The target is a DUF721 domain-containing protein from Bacteroidota.

Target sequence: MRRQKAVLLGDLFGEFLKSEGLEQGIKRMEVFEAWDTTVGVRITELTSEKFFKDGRLYCKISSSVARTQLFTQRLEIIKKINDIMGSKIVKEIIFK

Starting antibody Fv, with heavy (HC) and light (LC) chains each numbered sequentially: VH: EVQLVQSGAEVKKPGASVKVSCKASGYTDTNYIMHWVRQAPGQGLEWIGGILPNNGQTYYRRKFQGRVTMTADTSTSTVYMELSSLRSEDTAVYYCARLNLAATFDKYVADYWGQGTLVTVSS VL: DVQVTQSPSSLSASVGDRVTITCRSSQSLSGSSGNNALSWYLHKPGKAPQLLIYDASNRDSGVPDRFSGSGSGTDFTLTISSLQPEDFATYYCLQDRIFPLTFGQGTKVEIK

In silico complex, binder last:
Amino acid sequence: MRRQKAVLLGDLFGEFLKSEGLEQGIKRMEVFEAWDTTVGVRITELTSEKFFKDGRLYCKISSSVARTQLFTQRLEIIKKINDIMGSKIVKEIIFK
Amino acid sequence: EVQLVQSGAEVKKPGASVKVSCKASGYTDTNYIMHWVRQAPGQGLEWIGGILPNNGQTYYRRKFQGRVTMTADTSTSTVYMELSSLRSEDTAVYYCARLNLAATFDKYVADYWGQGTLVTVSS
Amino acid sequence: DVQVTQSPSSLSASVGDRVTITCRSSQSLSGSSGNNALSWYLHKPGKAPQLLIYDASNRDSGVPDRFSGSGSGTDFTLTISSLQPEDFATYYCLQDRIFPLTFGQGTKVEIK
């Protein structure tokens, strides 16, 4: 259902990774939580899938109107996510 | 605090074009969709389309596709809607509308409207 | 396209009356957790439209408590609990889930 459940299943495979790989998985989950905090409950429920790699946050938004509005606000969203994270970890948001 | 000021009323003949402007004033930025909505006499509200001023991307209702062009000039905080091949049924008050600068992203509907521009199409 | 149909097209009521306006969409406007992409607008002659309700039930800032919205899926209701003289207007619902945005045909509320 939610992408975070799929991310948690991916963390089970992380038992084979070195401590650096586990740290990257934890940061990915923190980015997803920062998204939810930043965009609020209504947009979180419209976000059906999230993926984060190489500074790019991918978000699938089920409402074309909401997706379009969020796209125009993406730089402000990036700033707020990175403020929560304490570093400039998100460089770009890709809306699908 | 955001104010949308539209250009003045226009009288046009059938077959002509009209270009309506909508200037945002006050504390504004380009992080919004500008919507255009019209109301013909005795009719309800009708969405025409919208534009992202940041990159010029547009979304048009199908019935206006091919007759409407929306553009934006971010240096002047102004968006434009041009409607061509005018007909008498295009007589209407035309509104621009956008989301106010919100502290949250949960609200993405238009809540700030221009004063309206009457366009009259007559022989 | 999503079609949106309002009922009634007009009504007359006295100050203090409870007024109910309904809106039906041709497709579900609900998300997975009950979020609903339906808004209500008020429009008075000579003035710009004013947002009253978004997400089916959230009052916009400054909108009096007598206005409430409810509903989910395809069926939505705007209620004015105690009609005031300033509530004479035409009311529109708007689906805002998918482009193109589509308004209902409007409900004119006349005060006796």
């Amino acid at each position: 259902m939610r992408r975070q459940k799929a991310v948690l299943l991916g963390d089970l495979f992380g038992e084979f990774l070195k401590s650096e790989g586990l740290e990257q998985g934890i940061k990915r989950m923190e980015v997803f939580e920062a998204w939810d905090t930043t965009v609020g409950v209504r947009i979180t429920e419209l976000t059906s899938e999230k993926f984060f790699k190489d500074g790019r946050l991918y978000c699938k938004i089920s409402s074309s109107v909401a997706r379009t509005q969020l796209f125009t606000q993406r730089l402000e969203i990036i700033k707020k996510i990175n403020d929560i994270m304490g570093s400039k970890i998100v460089k770009e948001i890709i809306f699908k | 605090e955001v104010q949308l000021v539209q250009s003045g009323a226009e009288v046009k003949k059938p077959g002509a074009s009209v270009k309506v402007s909508c200037k945002a004033s006050g504390y504004t930025d380009t992080n919004y969709i500008m919507h255009w909505v019209r109301q013909a006499p005795g009719q309800g509200l009708e969405w025409i389309g919208g534009i992202l001023p940041n990159n010029g991307q547009t979304y048009y209702r199908r019935k206006f596709q091919g007759r409407v062009t929306m553009t934006a000039d971010t240096s002047t905080s102004t968006v434009y809607m041009e409607l061509s091949s005018l007909r008498s049924e295009d007589t209407a008050v035309y509104y621009c509308a956008r989301l106010n600068l919100a502290a949250t992203f949960d609200k993405y509907v238009a809540d700030y409207w221009g004063q309206g521009t009457l366009v009259t199409v007559s022989s | 396209d999503v079609q949106v149909t309002q009922s009634p097209s007009s009504l007359s009521a006295s100050v203090g009356d409870r007024v109910t306006i309904t809106c039906r969409s041709s497709q579900s406007l609900s998300g997975s957790s009950g979020n609903n992409a339906l808004s209500w607008y008020l429009h008075k002659p000579g003035k710009a439209p004013q947002l009253l309700i978004y997400d089916a039930s959230n009052r916009d800032s400054g909108v009096p408590d007598r206005f409430s919205g409810s509903g989910s899926g395809t069926d939505f209701t705007l209620t004015i609990s105690s009609l005031q003289p300033e509530d004479f207007a035409t009311y529109y619902c708007l689906q805002d889930r998918i482009f193109p945005l589509t308004f209902g045909q409007g409900t004119k509320v006349e005060i006796k």

All structures and outcomes here are computed predictions, not measurements.

What do HC Y59F and LC S33G/F99L do together? On the target, HC Tyr59 rests against Thr68, LC Ser33 against Glu45, and LC Phe99 against Ser64, Val65 and Thr68.

Result: Predicted binding is greatly reduced, and the starting design remains the current lead. The complex cannot be modelled reliably, so contacts offer no explanation.

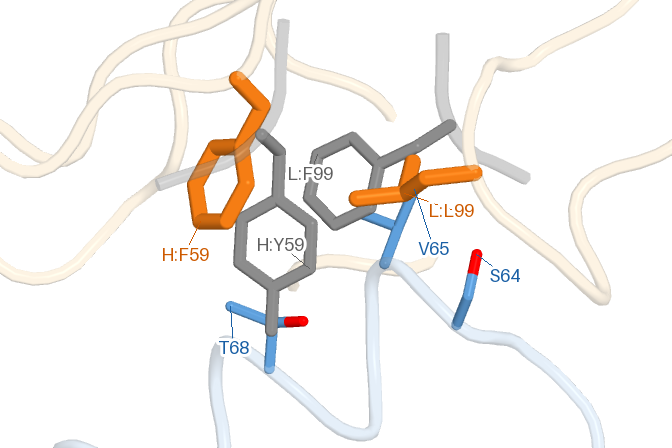
LC F99L and HC Y59F near target Ser64, Val65 and Thr68, with old side chains gray, new ones orange and target residues blue. Here and below, any dashes link polar atoms that lie close in one sampled model; the discussion ignores those that don't recur across predictions.

How about HC I33L with LC A37G/F99N? HC Ile33 touches target Thr68 and Gln69, LC Ala37 grazes Arg42, and LC Phe99 covers the patch around Val65.

Result: The predicted effect is strongly negative, with no dependable pose. Losing the LC Phe99 ring is a plausible cause, though neither step isolates it.

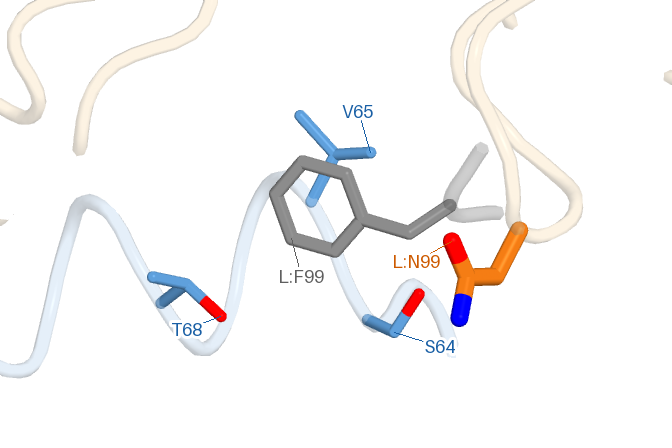
LC F99N overlaid on the earlier pose, beside target Ser64, Val65 and Thr68.

What happens with LC R97Y alone? Arg97, in CDR-L3, lies against target Ser63 and uses its backbone to hydrogen-bond with Ser63, Ser64 and Val65.

Result: Predicted binding is improved, and this becomes the current lead. Tyrosine keeps those bonds, packs against target Ser62 and hydrogen-bonds to its backbone. A flat ring with a polar tip probably suits these small serines better than a flexible, charged chain.

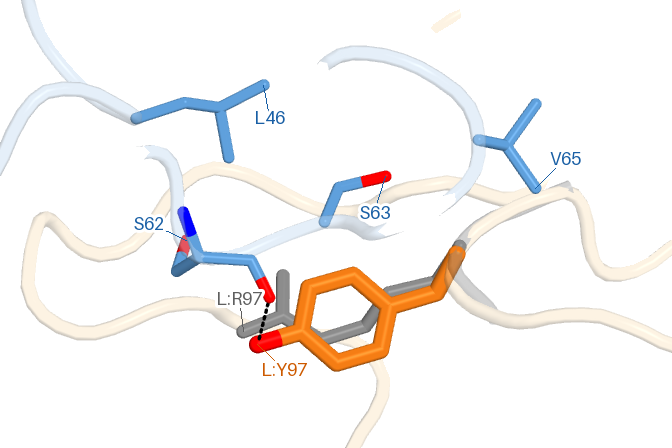
LC R97Y with target Leu46, Ser62, Ser63 and Val65.

Where does HC Y32R/L101T/F105S take the design? Tyr32 and Leu101 only brush the target, while Phe105, in CDR-H3, sits among its Thr38, Val39, Gln73, Glu76, Ile77 and Lys80.

Result: The predicted effect is negative. HC Thr101 gains contact with target Val65 and Gln69, but HC Ser105 hardly reaches the surface that the ring covered. That lost packing likely outweighs the gain.

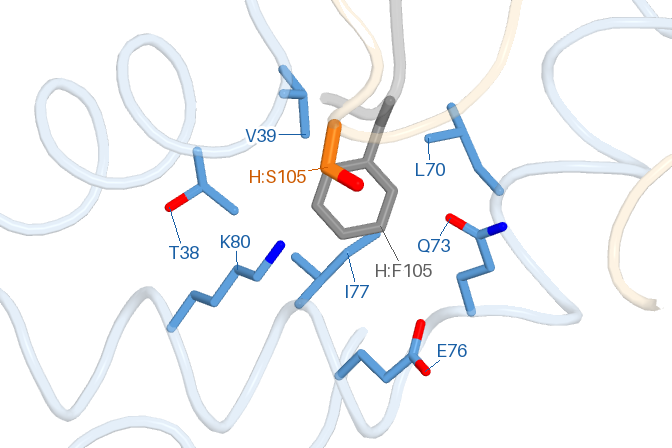
HC F105S among target Thr38, Val39, Gln73, Glu76, Ile77 and Lys80.

What follows from HC D106Q with LC I98W/F99S? HC Asp106 hydrogen-bonds to the target backbone at Val41, Arg42 and Ile43. LC Ile98 skims target Ser64 and Val65, where LC Phe99 packs.

Result: Predicted binding is sharply reduced, and no reliable pose emerges. Losing the aspartate's bonds, removing the phenyl ring or adding tryptophan's bulk could each contribute.

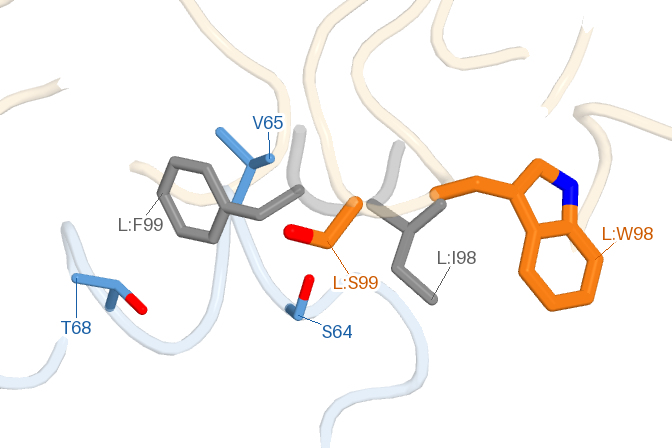
LC I98W/F99S overlaid on the earlier pose, with target Ser64, Val65 and Thr68.

How do the charged substitutions HC N31D and LC N35R/F99R fare? HC Asn31 meets target Gln69, Thr72 and Gln73. LC Asn35 hydrogen-bonds with target Arg42 and Glu45, and LC Phe99 still covers Val65.

Result: The predicted effect is large and negative. There is no trustworthy structure to inspect, but arginines may be poorly suited beside the target's positive Arg42 and nonpolar Val65.

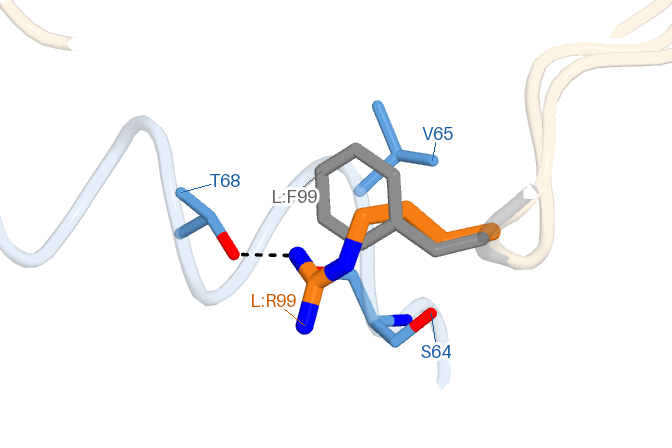
LC F99R beside target Ser64, Val65 and Thr68.

What about the framework substitution LC Y54E? Tyr54 makes only glancing contact with target Arg42.

Result: Predicted binding is reduced. The glutamate forms a salt bridge with Arg42, while elsewhere HC Ala103 gains packing on target Ala66 and HC Asn31 loses it on Gln73. The bridge may not repay the cost of stripping water from a new charge.

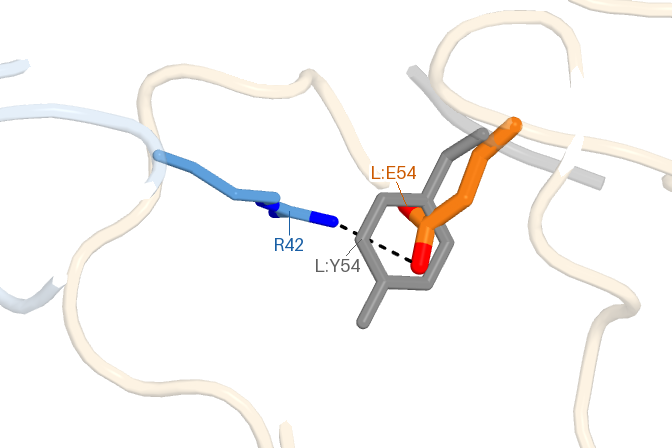
LC Y54E next to target Arg42.

What comes of HC T104I with LC A37L/I98L? Neither HC Thr104 nor LC Ala37 touches the target consistently, and LC Ile98 only skims it.

Result: The predicted effect is positive, and all three substitutions join the current lead. HC Ile104 nestles among target Ile43, Leu70, Gln73 and Ile77, LC Leu37 reaches Leu46, and LC Leu98 stays peripheral. Covering these largely hydrophobic surfaces probably outweighs the backbone hydrogen bonds lost elsewhere.

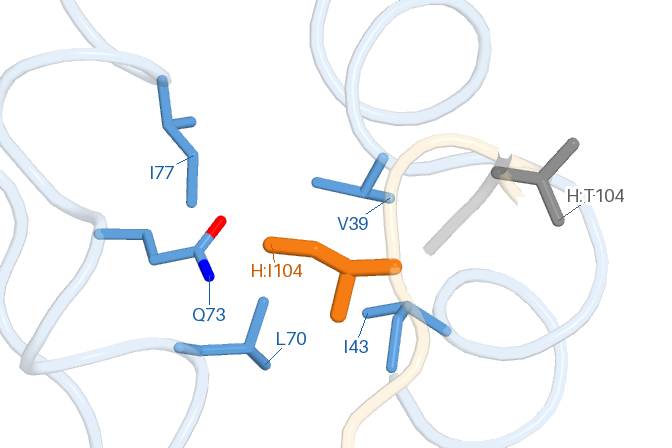
HC T104I, with the old binder overlaid on the new pose, among target Val39, Ile43, Leu70, Gln73 and Ile77.

How does the design respond to HC Y32A/I33N with LC L98F? HC Tyr32 now leans on target Gln69 and HC Ile33 on Thr68, while LC Leu98 sits at the interface's edge.

Result: Predicted binding is much reduced. HC Ala32 scarcely touches the target, HC Asn33 has no lasting contact, HC Leu52 loses target Thr68, and LC Phe98 adds little. Thinner packing along this target helix is the likely cost.

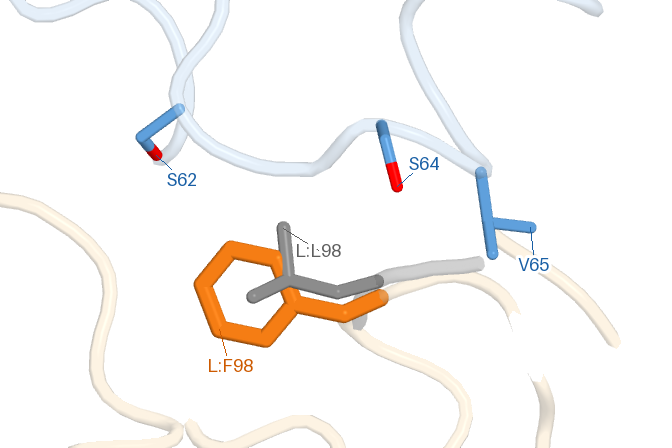
LC L98F near target Ser62, Ser64 and Val65.

What is the effect of HC N54H/I104T with LC S33A? HC Asn54 grazes target Thr72, HC Ile104 occupies the patch around Leu70, and LC Ser33 shares a backbone hydrogen bond with Glu45.

Result: This step has a negative predicted effect. LC Ala33 keeps the serine's contacts, but HC His54 makes no steady ones and HC Thr104 merely brushes target Gln73. Threonine seems too small and polar for the patch.

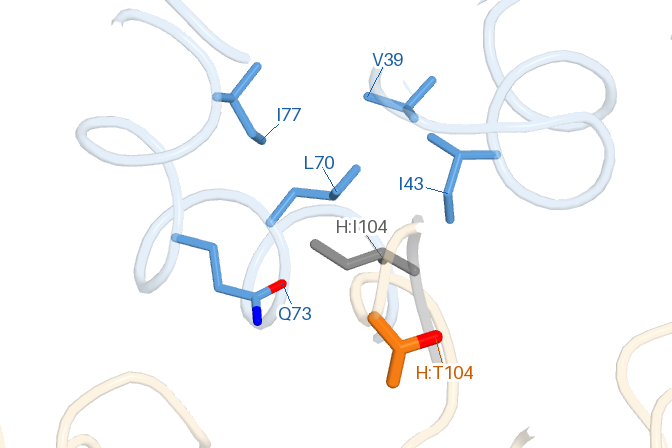
HC I104T with target Val39, Ile43, Leu70, Gln73 and Ile77.

What if LC Y97R restores the original arginine? Tyr97 currently lies over target Ser62 and Ser63, hydrogen-bonding with both and with Ser64.

Result: Predicted binding is reduced, so tyrosine stays. Arginine makes similar local contacts, but LC Ser32 loses target Ser48, LC Ser33 its bond to Glu45, and HC Leu101 its packing on Val65. The ring may help seat the neighboring loops.

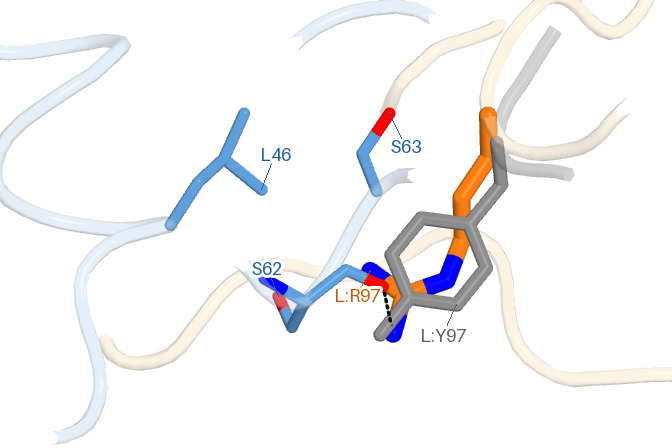
LC Y97R beside target Leu46, Ser62 and Ser63.

How does HC L52K/L101F/I104L play out? Leu52 touches target Thr68 and Thr72, Leu101 meets target Arg42 and Val65, and Ile104 sits in its hydrophobic patch.

Result: The predicted effect is heavily negative. With no credible pose, the new charge, the extra bulk and the altered branching all remain possible causes.

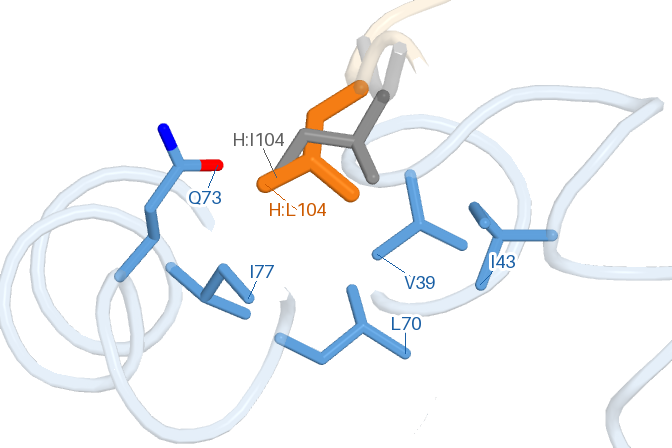
HC I104L among target Val39, Ile43, Leu70, Gln73 and Ile77.

What does HC L101A do by itself? Leu101 touches target Val65 with its side chain and hydrogen-bonds to Arg42 through its backbone.

Result: Predicted binding is essentially unchanged, and the current lead is kept. Alanine retains the backbone bond and gives up Val65, suggesting that this packing contributes little.

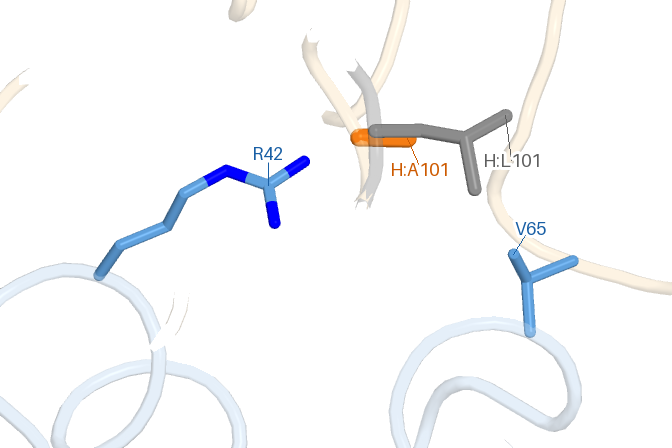
HC L101A with target Arg42 and Val65.

What about HC I33L/F105Y with LC L98I? HC Ile33 contacts target Thr68, HC Phe105 lies against Thr38, Glu76, Ile77 and Lys80, and LC Leu98 is hardly engaged.

Result: The predicted effect is negative. HC Tyr105 hydrogen-bonds to target Glu76 and Lys80 but loses Ile77 and a backbone bond with Val39, while HC Ile104 loses Ile43. The hydroxyl may pull the loop from its hydrophobic seat, although the other substitutions could contribute.

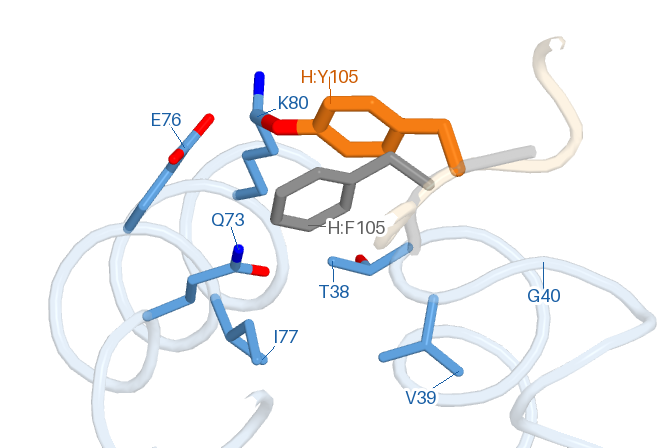
HC F105Y near target Thr38, Val39, Glu76, Ile77 and Lys80.

How do HC N31H/L101A and LC S32P combine? HC Asn31 meets target Gln69, Thr72 and Gln73, and HC Leu101 touches Arg42 and Val65. LC Ser32 hydrogen-bonds to the target backbone at Glu45 and Thr47.

Result: Predicted binding is improved, making this the current lead. HC His31 adds packing and a hydrogen bond at target Thr72. LC Pro32 trades hydrogen bonds for packing across target Glu45, Leu46 and Ser48, and may stiffen its loop. Since HC L101A alone was neutral, the gain probably comes from one or both of these.

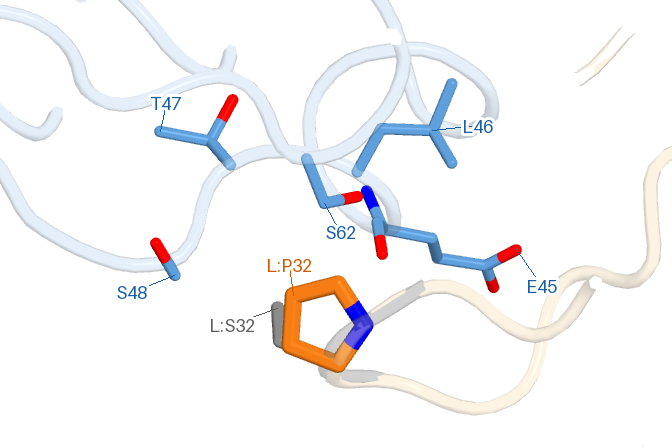
LC S32P with target Glu45, Leu46, Thr47, Ser48 and Ser62.

What does HC A102Y change? Ala102 sits against target Ala66 and Gln69.

Result: Predicted binding stays about the same, so the substitution is not kept. Tyrosine spreads over target Arg42, Ile43, Leu46, Val65 and Ala66, but HC His31 loses its backbone bonds and HC Ile33 loses Thr68. Gains and losses appear to cancel.

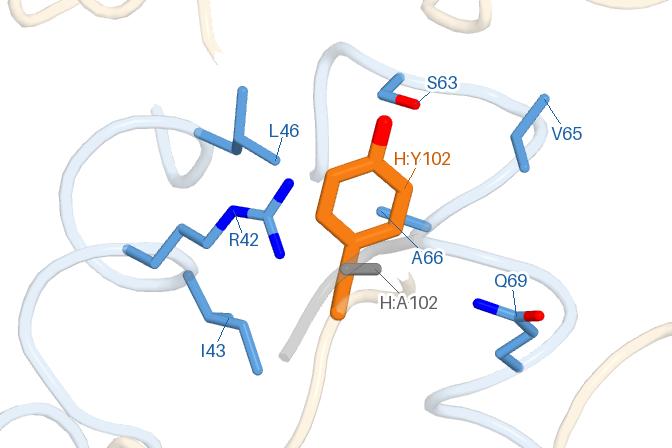
HC A102Y among target Arg42, Ile43, Leu46, Val65, Ala66 and Gln69.

The best design overall carries HC N31H/L101A/T104I and LC S32P/A37L/R97Y/I98L. Its interface is modelled with confidence, and its predicted binding is greatly improved over the start.

Final sequence: VH: EVQLVQSGAEVKKPGASVKVSCKASGYTDTHYIMHWVRQAPGQGLEWIGGILPNNGQTYYRRKFQGRVTMTADTSTSTVYMELSSLRSEDTAVYYCARLNAAAIFDKYVADYWGQGTLVTVSS VL: DVQVTQSPSSLSASVGDRVTITCRSSQSLSGPSGNNLLSWYLHKPGKAPQLLIYDASNRDSGVPDRFSGSGSGTDFTLTISSLQPEDFATYYCLQDYLFPLTFGQGTKVEIK

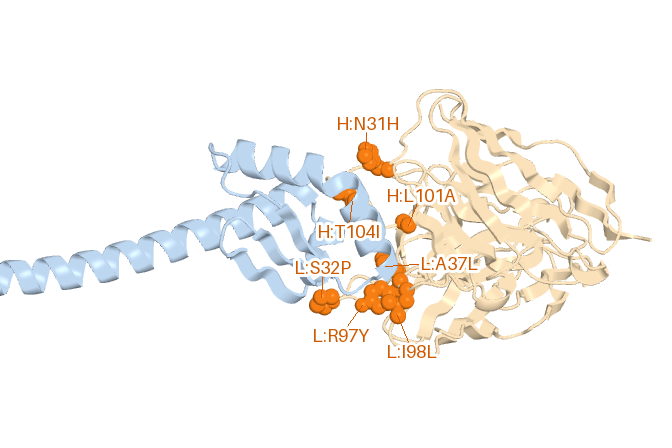
The whole final complex, with the target pale blue, the binder pale orange and side chains that differ from the start as orange spheres.

For this target, the predictions favor hydrophobic packing from CDR-H3: isoleucine at HC 104 against target Ile43 and Leu70, and phenylalanine at HC 105 against Thr38 and Ile77. They also favor tyrosine at LC 97 over target Ser62 and Ser63, the only gain traced to a single substitution. Nonpolar HC Ile33 and Leu52 cover target Thr68, and LC Asp55 pairs with target Arg42. HC His31 at target Thr72, and LC Pro32 and Leu37 at target Leu46, are supported as parts of combinations.

The predictions argue for keeping LC Phe99 against target Ser64 and Val65, since every variant replacing it fared far worse, though always alongside other substitutions. They also disfavor variants with polar side chains at HC 33, 104 or 105, or glutamate at LC 54. An extra salt bridge, hydrogen bond or large ring does not by itself improve predicted binding, so each should be weighed against the contacts it displaces.